Designing a nanobody against a Bacteroidota cupin domain protein

An exposed strand poses an awkward chemical problem. Its backbone offers hydrogen bonds, but water already satisfies them, so a binder must replace that water while accommodating the mixed greasy and charged side chains alongside. That is the situation at this site on a cupin domain-containing protein from Bacteroidota, and the binder is a 121-residue nanobody (VHH). All the structures and binding effects described here are computed predictions rather than measurements.

Target sequence: MSDVIFEPKARNSWHSHPGGQILIATAGKGYYQEKGKPIQVLNPGDVVAIPADVVHWHGANSDSGFTHIAINTKVHLGATQWYAPVTEEEYNHK

Starting nanobody: EVQLVESGGGVVQPGGSLRLSCAASGFTFDDYGMSWVRQAPGKGPEWVSSIAGDGAIRLYADSVKGRFTISRDNSKNTLYLQMNSLRPEDTALYYCARDSGGYDFGRFDYSSQGTLVTVSS

Computed backbone of the complex, before any changes:
């Protein structure tokens, strides 16, 4: 279990978790997107259960930071798989 | 050649503070995420904190959240760990590590030798 803090507009690259992941938004306003689906806004208290091997990203909105708890499940199944960075166009496509 | 050299360890009383530094050379520092890892006597390595290459994403283990602050100064090729409200269970060898990829725990390709932090009354 870890605490993750994003500065405004910061986001991670497209990635997946072999064992899945749970995100619990705790502060600020965030974005979450699975590949092929629309961006979802995350507010404090929101929970996302990310299925195993689903490619996604998350990060902060443009105006504020975003903080969430990350709980990686079934960690013995392997490490995070990282893909391409999220482009400015992808980030702004809301 | 990649080199990571840490400093700032020592003996401190419970509730005290220390600031660790890690000087990097031999690579483009701001292209890589960096991490702090600790190892208590007789225990395995424990990930403590990570920071993105540009400093815009910071991660903390639950055990240190709210007490430790990771930072970096890319103009000085230096990684920092500010440790506040120290507890006896924070006693460990602390070392910095270069992340081989996107901030995944335990995926380090280079690490420093370590600096000892002892929290004792």
């Amino acid at each position: 279990m870890s605490d993750v803090i994003f500065e405004p507009k910061a986001r991670n690259s497209w990635h997946s978790h072999p064992g899945g992941q749970i995100l619990i938004a705790t502060a600020g306003k965030g974005y979450y997107q699975e590949k092929g689906k629309p961006i979802q806004v995350l507010n404090p208290g929101d929970v996302v259960a990310i299925p195993a091997d689903v490619v996604h990203w998350h990060g902060a909105n443009s105006d504020s930071g975003f903080t969430h708890i990350a709980i990686n499940t079934k960690v013995h199944l392997g490490a995070t798989q990282w893909y391409a960075p999220v482009t400015e166009e992808e980030y702004n496509h809301k | 050649e990649v080199q990571l050299v840490e400093s700032g360890g020592g003996v401190v009383q419970p509730g005290g503070s220390l600031r660790l530094s890690c000087a990097a050379s031999g690579f483009t520092f701001d292209d890589y995420g960096m991490s702090w890892v600790r190892q208590a006597p007789g225990k395995g390595p424990e990930w403590v904190s990570s920071i993105a290459g540009d400093g815009a994403i910071r991660l903390y283990a639950d055990s240190v959240k709210g007490r430790f602050t990771i930072s970096r100064d890319n103009s000085k090729n230096t990684l920092y760990l500010q440790m506040n409200s120290l507890r006896p269970e924070d006693t460990a060898l602390y070392y910095c590590a270069r992340d081989s990829g996107g901030y995944d725990f335990g995926r380090f390709d280079y690490s420093s030798q370590g600096t000892l932090v002892t929290v004792s009354s």

Numbering runs sequentially along each chain, without an antibody numbering scheme, and every substitution is in the binder.

In the starting model, binder A56, R58, Y60 and D62 form backbone-to-backbone hydrogen bonds with target E7, I5, D3 and M1, respectively. Binder I57 rests against target F6 and N12, binder L59 against target V4, and binder W47 against target S2. Salt bridges join binder R58 to target E7 and binder K65 to target D3. Each mutant is made from the best design so far and compared with it.

The short version for I57N: likely much worse binding. The binder's isoleucine lies against target F6 and N12, whereas the asparagine mutant cannot be placed on the target with confidence. Asparagine is similar in size but polar, so a reasonable inference is that its amide makes a poor replacement for hydrocarbon beside a phenyl ring. I57 stays.

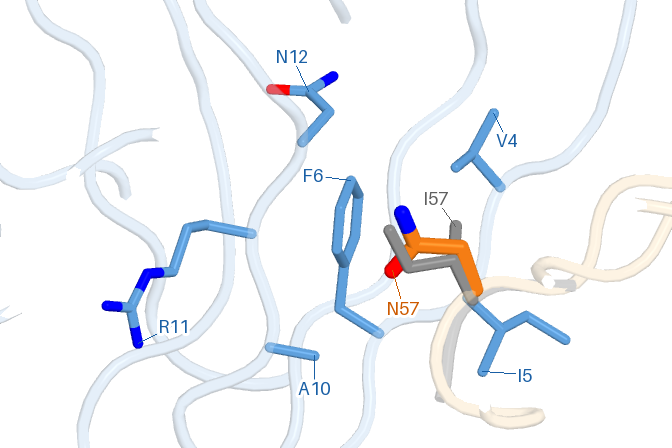
Binder I57N overlaid on the earlier design's pose near target F6, R11 and N12, with the old side chain gray, the new one orange and target residues blue. In every panel, a dashed line is a polar contact in that particular model; the description keeps to bonds found in a majority of the models.

If R58E is applied to the binder, predicted binding drops sharply. Arginine pairs its backbone with target I5 and its positive charge with target E7, and with glutamate no reliable bound arrangement emerges. The charge reversal would replace a salt bridge with two neighboring carboxylates, which probably repel each other. The substitution is discarded.

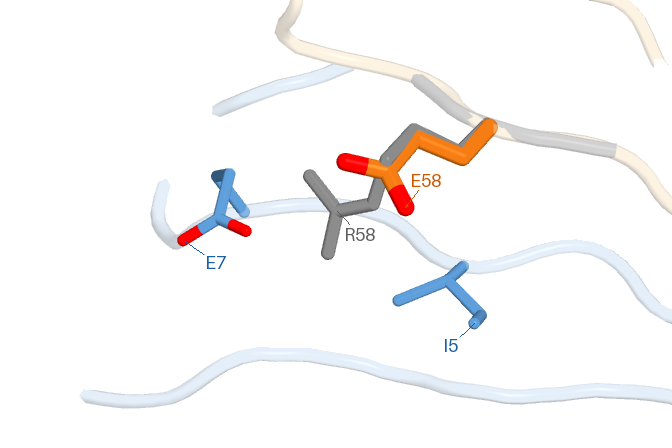
Binder R58E overlaid on the earlier design's pose, with target I5 and E7.

The A56Y/R58F/G101V/G102V mutant's modelled grip on the target is far looser than before. Binder A56 and R58 both engage target E7 in the starting design, while neither glycine has a lasting contact. The mutant has no dependable pose to inspect. Phenylalanine cannot make the salt bridge, and valines restrict a loop more than glycines do, but the loss cannot be assigned to any one substitution. None is kept.

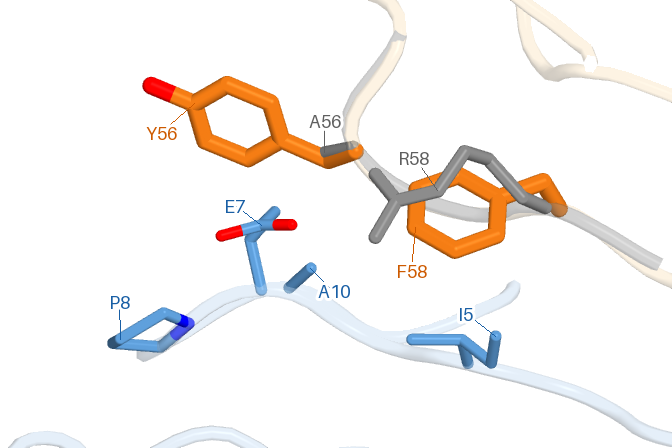
Binder A56Y/R58F overlaid on the earlier design's pose, with target I5, E7, P8 and A10.

With A56V/I57L/L59T/G102L, binding is expected to fall well below that of the best design so far. This set alters the binder residues touching target E7, F6, N12 and V4, along with a glycine that has no steady partner, and leaves the binding mode unresolved. Leucine branches differently from isoleucine, and threonine would offer target V4 less hydrocarbon than leucine does. Either could matter, though neither is tested alone. The starting design stands.

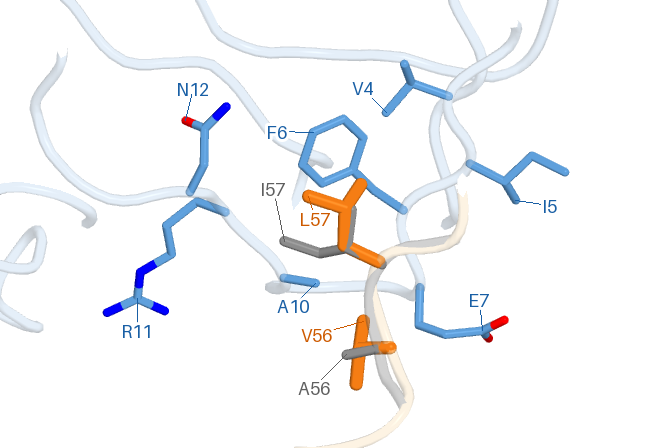
Binder A56V/I57L overlaid on the earlier design's pose, with target residues including V4, F6, E7 and N12.

The predicted outcome of L59Y/G101S is a complex of about the same stability. Tyrosine takes over the leucine's contact with target V4, and binder position 101 makes no persistent contact as either glycine or serine. An aromatic face can apparently cover this valine about as well as an aliphatic side chain. With no clear gain, the pair is not carried forward.

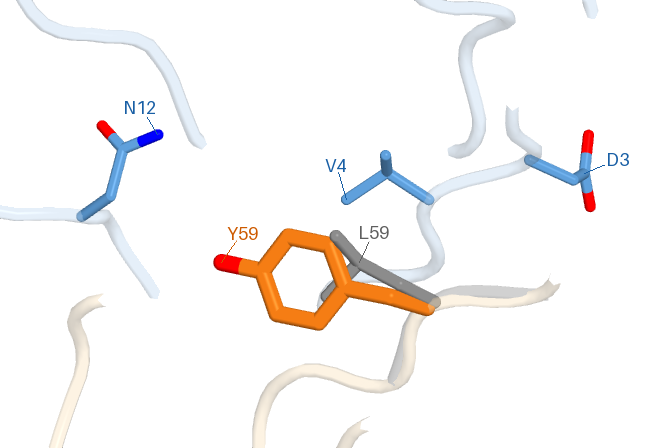
Binder L59Y with target D3, V4 and N12.

In the presence of R58T, computed binding appears greatly diminished. The arginine's backbone bond to target I5 and salt bridge to target E7 give way to a complex too uncertain to interpret. Threonine is neutral and generally comfortable in strands, so charge repulsion cannot be the whole story at this position. It may simply be too short to reach the target's carboxylate. The starting design remains the best so far.

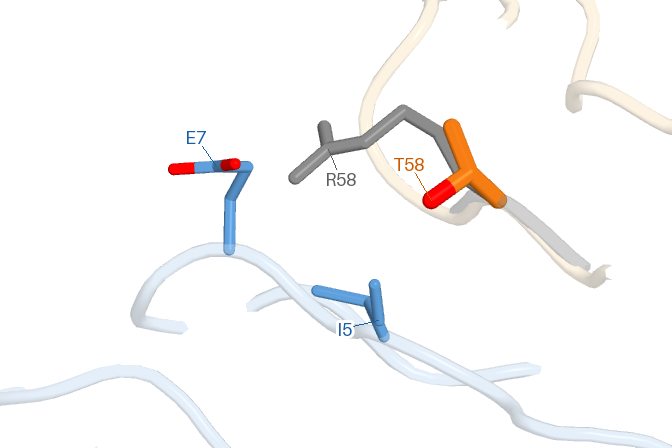
Binder R58T overlaid on the earlier design's pose, with target I5 and E7.

The short version for A56L/G102E: better predicted binding. Binder L56 keeps the alanine's backbone hydrogen bond and packing with target E7. Where the glycine had no stable contact, binder E102 lies against target N12 and W82 and hydrogen bonds to target S13, including its backbone. Binder Y103 also gains a hydrogen bond to target N12, while binder D62 loses its packing against target M1. Engaging a second patch of the target plausibly helps, although the two substitutions cannot be separated here. Both are carried forward.

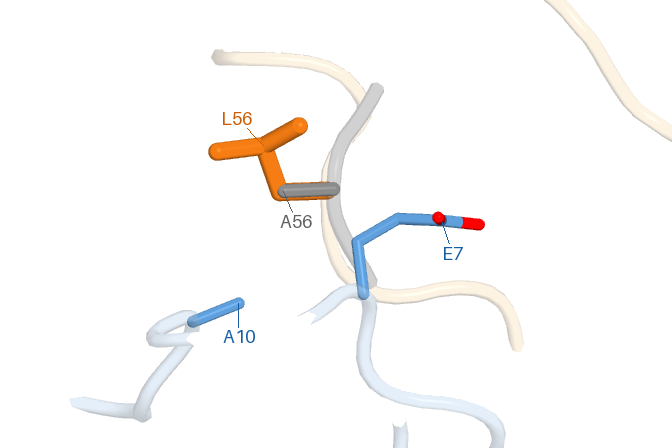
Binder A56L with target E7 and A10.

If R58Y is applied to this design, predicted binding goes up. Tyrosine preserves the backbone bond to target I5, exchanges the salt bridge with target E7 for a hydrogen bond, and packs against both residues. The likely advantage is that its ring covers nonpolar surface while its hydroxyl still reaches the carboxylate.

The surrounding contacts shift too. Binder I57 now touches target R11, binder D104 hydrogen bonds to target W82, and the backbone of binder Y60 bonds to target S2 instead of D3. Packing is lost between binder K65 and target D3, and between binder E102 and target N12. R58Y joins the best design so far.

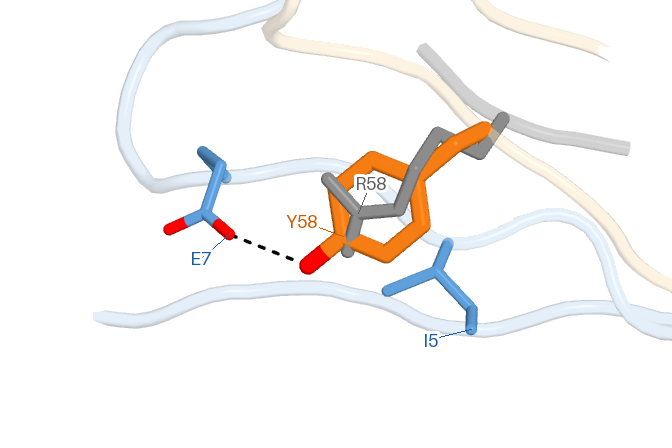
Binder R58Y with target I5 and E7.

The D54N/Y58R/E102P/Y103F mutant's grip is predicted to be much looser. Binder R58 regains the salt bridge to target E7 but lacks the tyrosine's packing. Binder F103 still touches target N12 and W82, without the contact with target S13 or the hydrogen bond to the target R11 backbone. Binder positions 54 and 102 have no steady contact before or after, so the earlier E102 contacts have not persisted. Undoing R58Y probably contributes to the loss, and proline may also constrain the loop. The set is dropped.

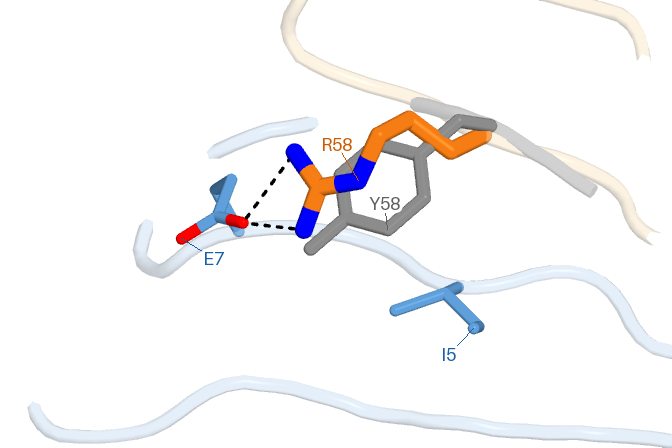
Binder Y58R with target I5 and E7.

Once L56I/I57E/Y58F/L59H is introduced, binding is expected to decrease steeply relative to the best design so far. The original four binder residues cover target V4 through E7, plus A10 and R11, and their replacements yield no trustworthy placement. Glutamate would put a charge beside target F6, and phenylalanine lacks the hydroxyl for bonding to target E7. Both are plausible liabilities, but the result belongs to the whole set, which is not kept.

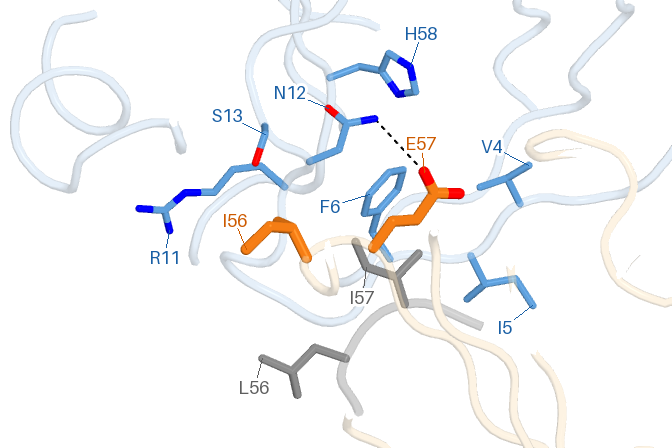
Binder L56I/I57E with target residues including V4, I5, F6, R11 and N12.

The modelled outcome of Y58D is a strongly destabilized complex. Tyrosine spans target I5 and E7, while the aspartate mutant finds no convincing way to sit on the target. A short acid would supply little packing surface and bring negative charge toward target E7, a reading consistent with R58E. Binder Y58 stays.

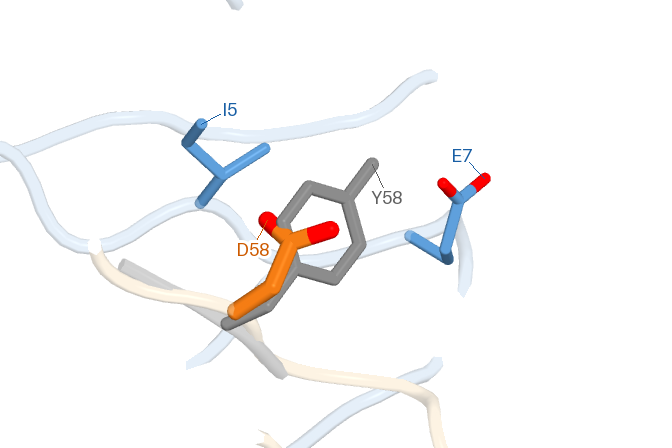
Binder Y58D overlaid on the earlier design's pose, with target I5 and E7.

In the presence of L56Y, predicted binding appears essentially unaffected. Tyrosine retains the backbone bond and packing with target E7 but loses the leucine's contact with target A10. Binder position 56 seems to tolerate different sizes, perhaps because its hydrogen bond comes from the main chain. That also makes tyrosine here a less likely culprit in the earlier mutant containing A56Y. Leucine is retained.

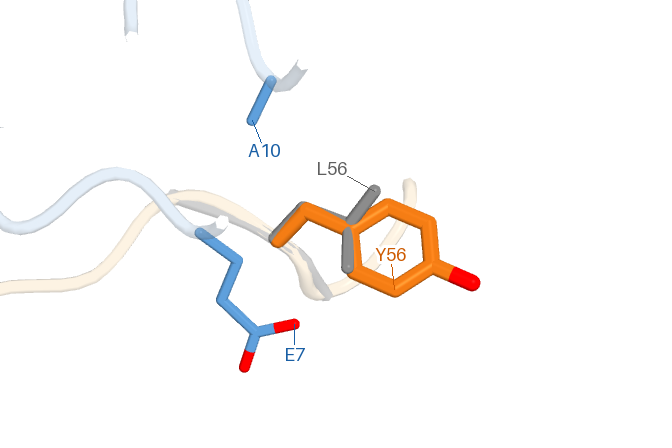
Binder L56Y with target E7 and A10.

The short version for D54G/Y103F/R107N/F108Y: binding is expected to improve. Binder F103 gives up the hydrogen bond to the target R11 backbone but keeps its ring against target N12, S13 and W82. Binder R107 only grazes target A79, and its replacement has no regular partner, nor do binder positions 54 and 108 in either form. These contacts do not explain the gain. Y103F has now appeared in both a losing and a winning set, so it cannot take the credit by itself. All four substitutions are carried forward.

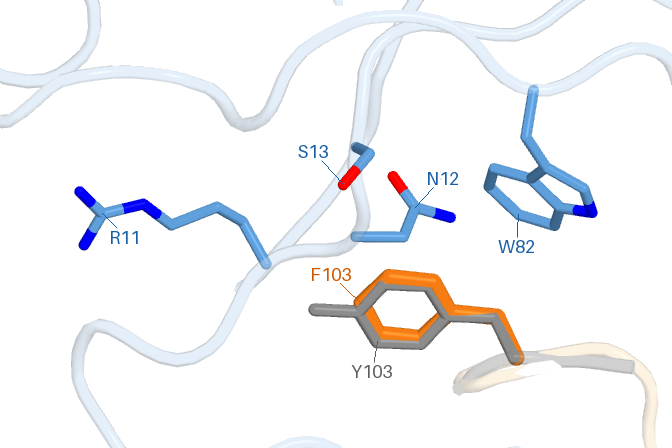
Binder Y103F with target R11, N12, S13 and W82.

If L56A/Y58R/S100G/E102G is applied, computed binding goes down a long way. Binder A56 keeps the leucine's contacts with target E7, and binder R58 forms its salt bridge and still touches target I5, but no longer packs against target E7. Binder Y60 and K65 recover contacts with target D3. Although binder positions 100 and 102 lack steady contacts on either side of the change, nearby F103 loses its packing with target N12 and S13. The glycines may loosen that loop, adding to the probable cost of removing Y58. The set is rejected.

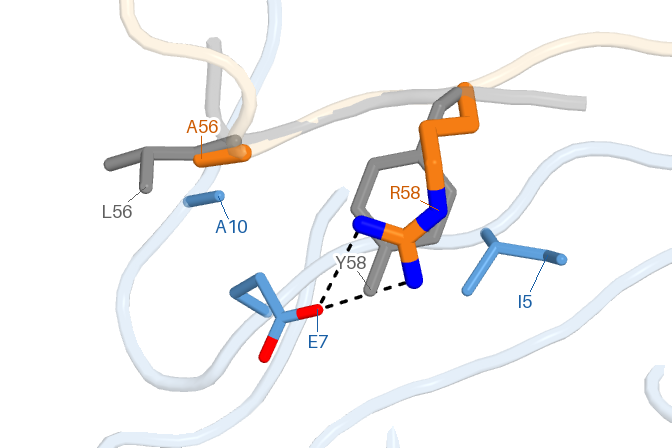
Binder L56A/Y58R with target I5, E7 and A10.

The Y58N mutant's predicted grip is far looser than before. In place of the tyrosine's contacts with target I5 and E7, there is no well-defined complex. Asparagine can donate a hydrogen bond, but like threonine it presumably lacks the reach and surface of tyrosine or arginine. The best design so far is unchanged.

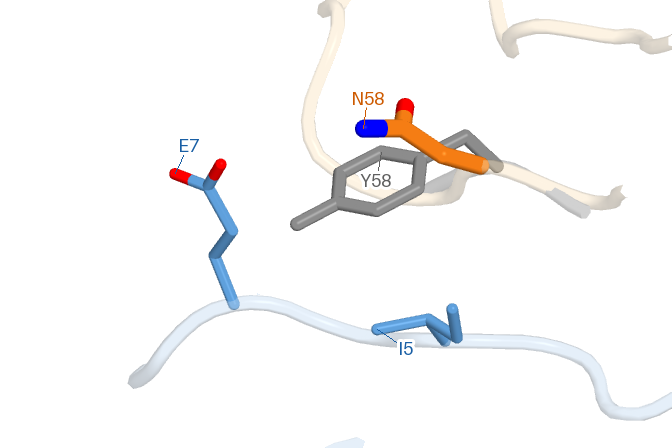
Binder Y58N overlaid on the earlier design's pose, with target I5 and E7.

With I57F/L59Y, binding is expected to decrease greatly relative to the best design so far. Binder I57 sits against target F6 and R11, and binder L59 against target V4, but the mutant's contacts cannot be assigned reliably. Because L59Y is tolerated alongside G101S in the starting design, suspicion falls on I57F, whose ring may be too bulky. That remains an inference, since the background differs. Neither substitution is kept.

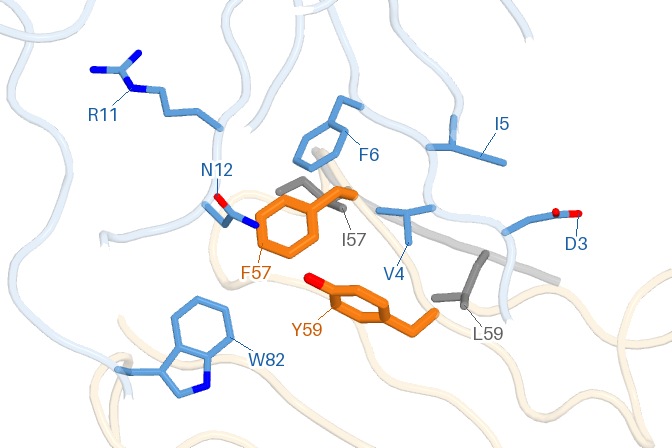
Binder I57F/L59Y with target residues including V4, F6, R11 and W82.

The best design overall carries D54G/A56L/R58Y/G102E/Y103F/R107N/F108Y. It is predicted to bind far better than the starting nanobody, and its interface is modelled with confidence.

Final sequence: EVQLVESGGGVVQPGGSLRLSCAASGFTFDDYGMSWVRQAPGKGPEWVSSIAGGGLIYLYADSVKGRFTISRDNSKNTLYLQMNSLRPEDTALYYCARDSGEFDFGNYDYSSQGTLVTVSS

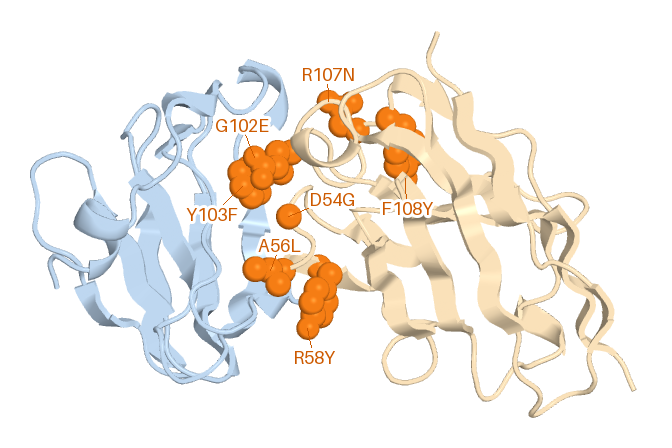
The whole final complex, with the target pale blue, the binder pale orange and side chains that differ from the start as orange spheres.

The predictions favor a binder that lays residues 56 to 60 along the target's N-terminal strand, with backbone hydrogen bonds to target I5 and E7. At binder position 58 they favor a long side chain that can donate a hydrogen bond to target E7, with tyrosine ahead of arginine. Binder position 57 does best with isoleucine against target F6. Binder positions 56 and 59 appear more forgiving, each accepting leucine or tyrosine in at least one background. Binder W47 against target S2 and the salt bridge from binder K65 to target D3 complete this region, though neither is varied.

At the second patch, the favored design places an aromatic ring at binder position 103 against target N12, S13 and W82, with binder D104 hydrogen bonding to that tryptophan. The clearest things to avoid are acidic or short polar side chains at binder position 58 and asparagine at 57. Charge or extra bulk at 57, and added glycine or proline around binder positions 100 to 102, also look unfavorable, but those predictions come only from combined substitutions.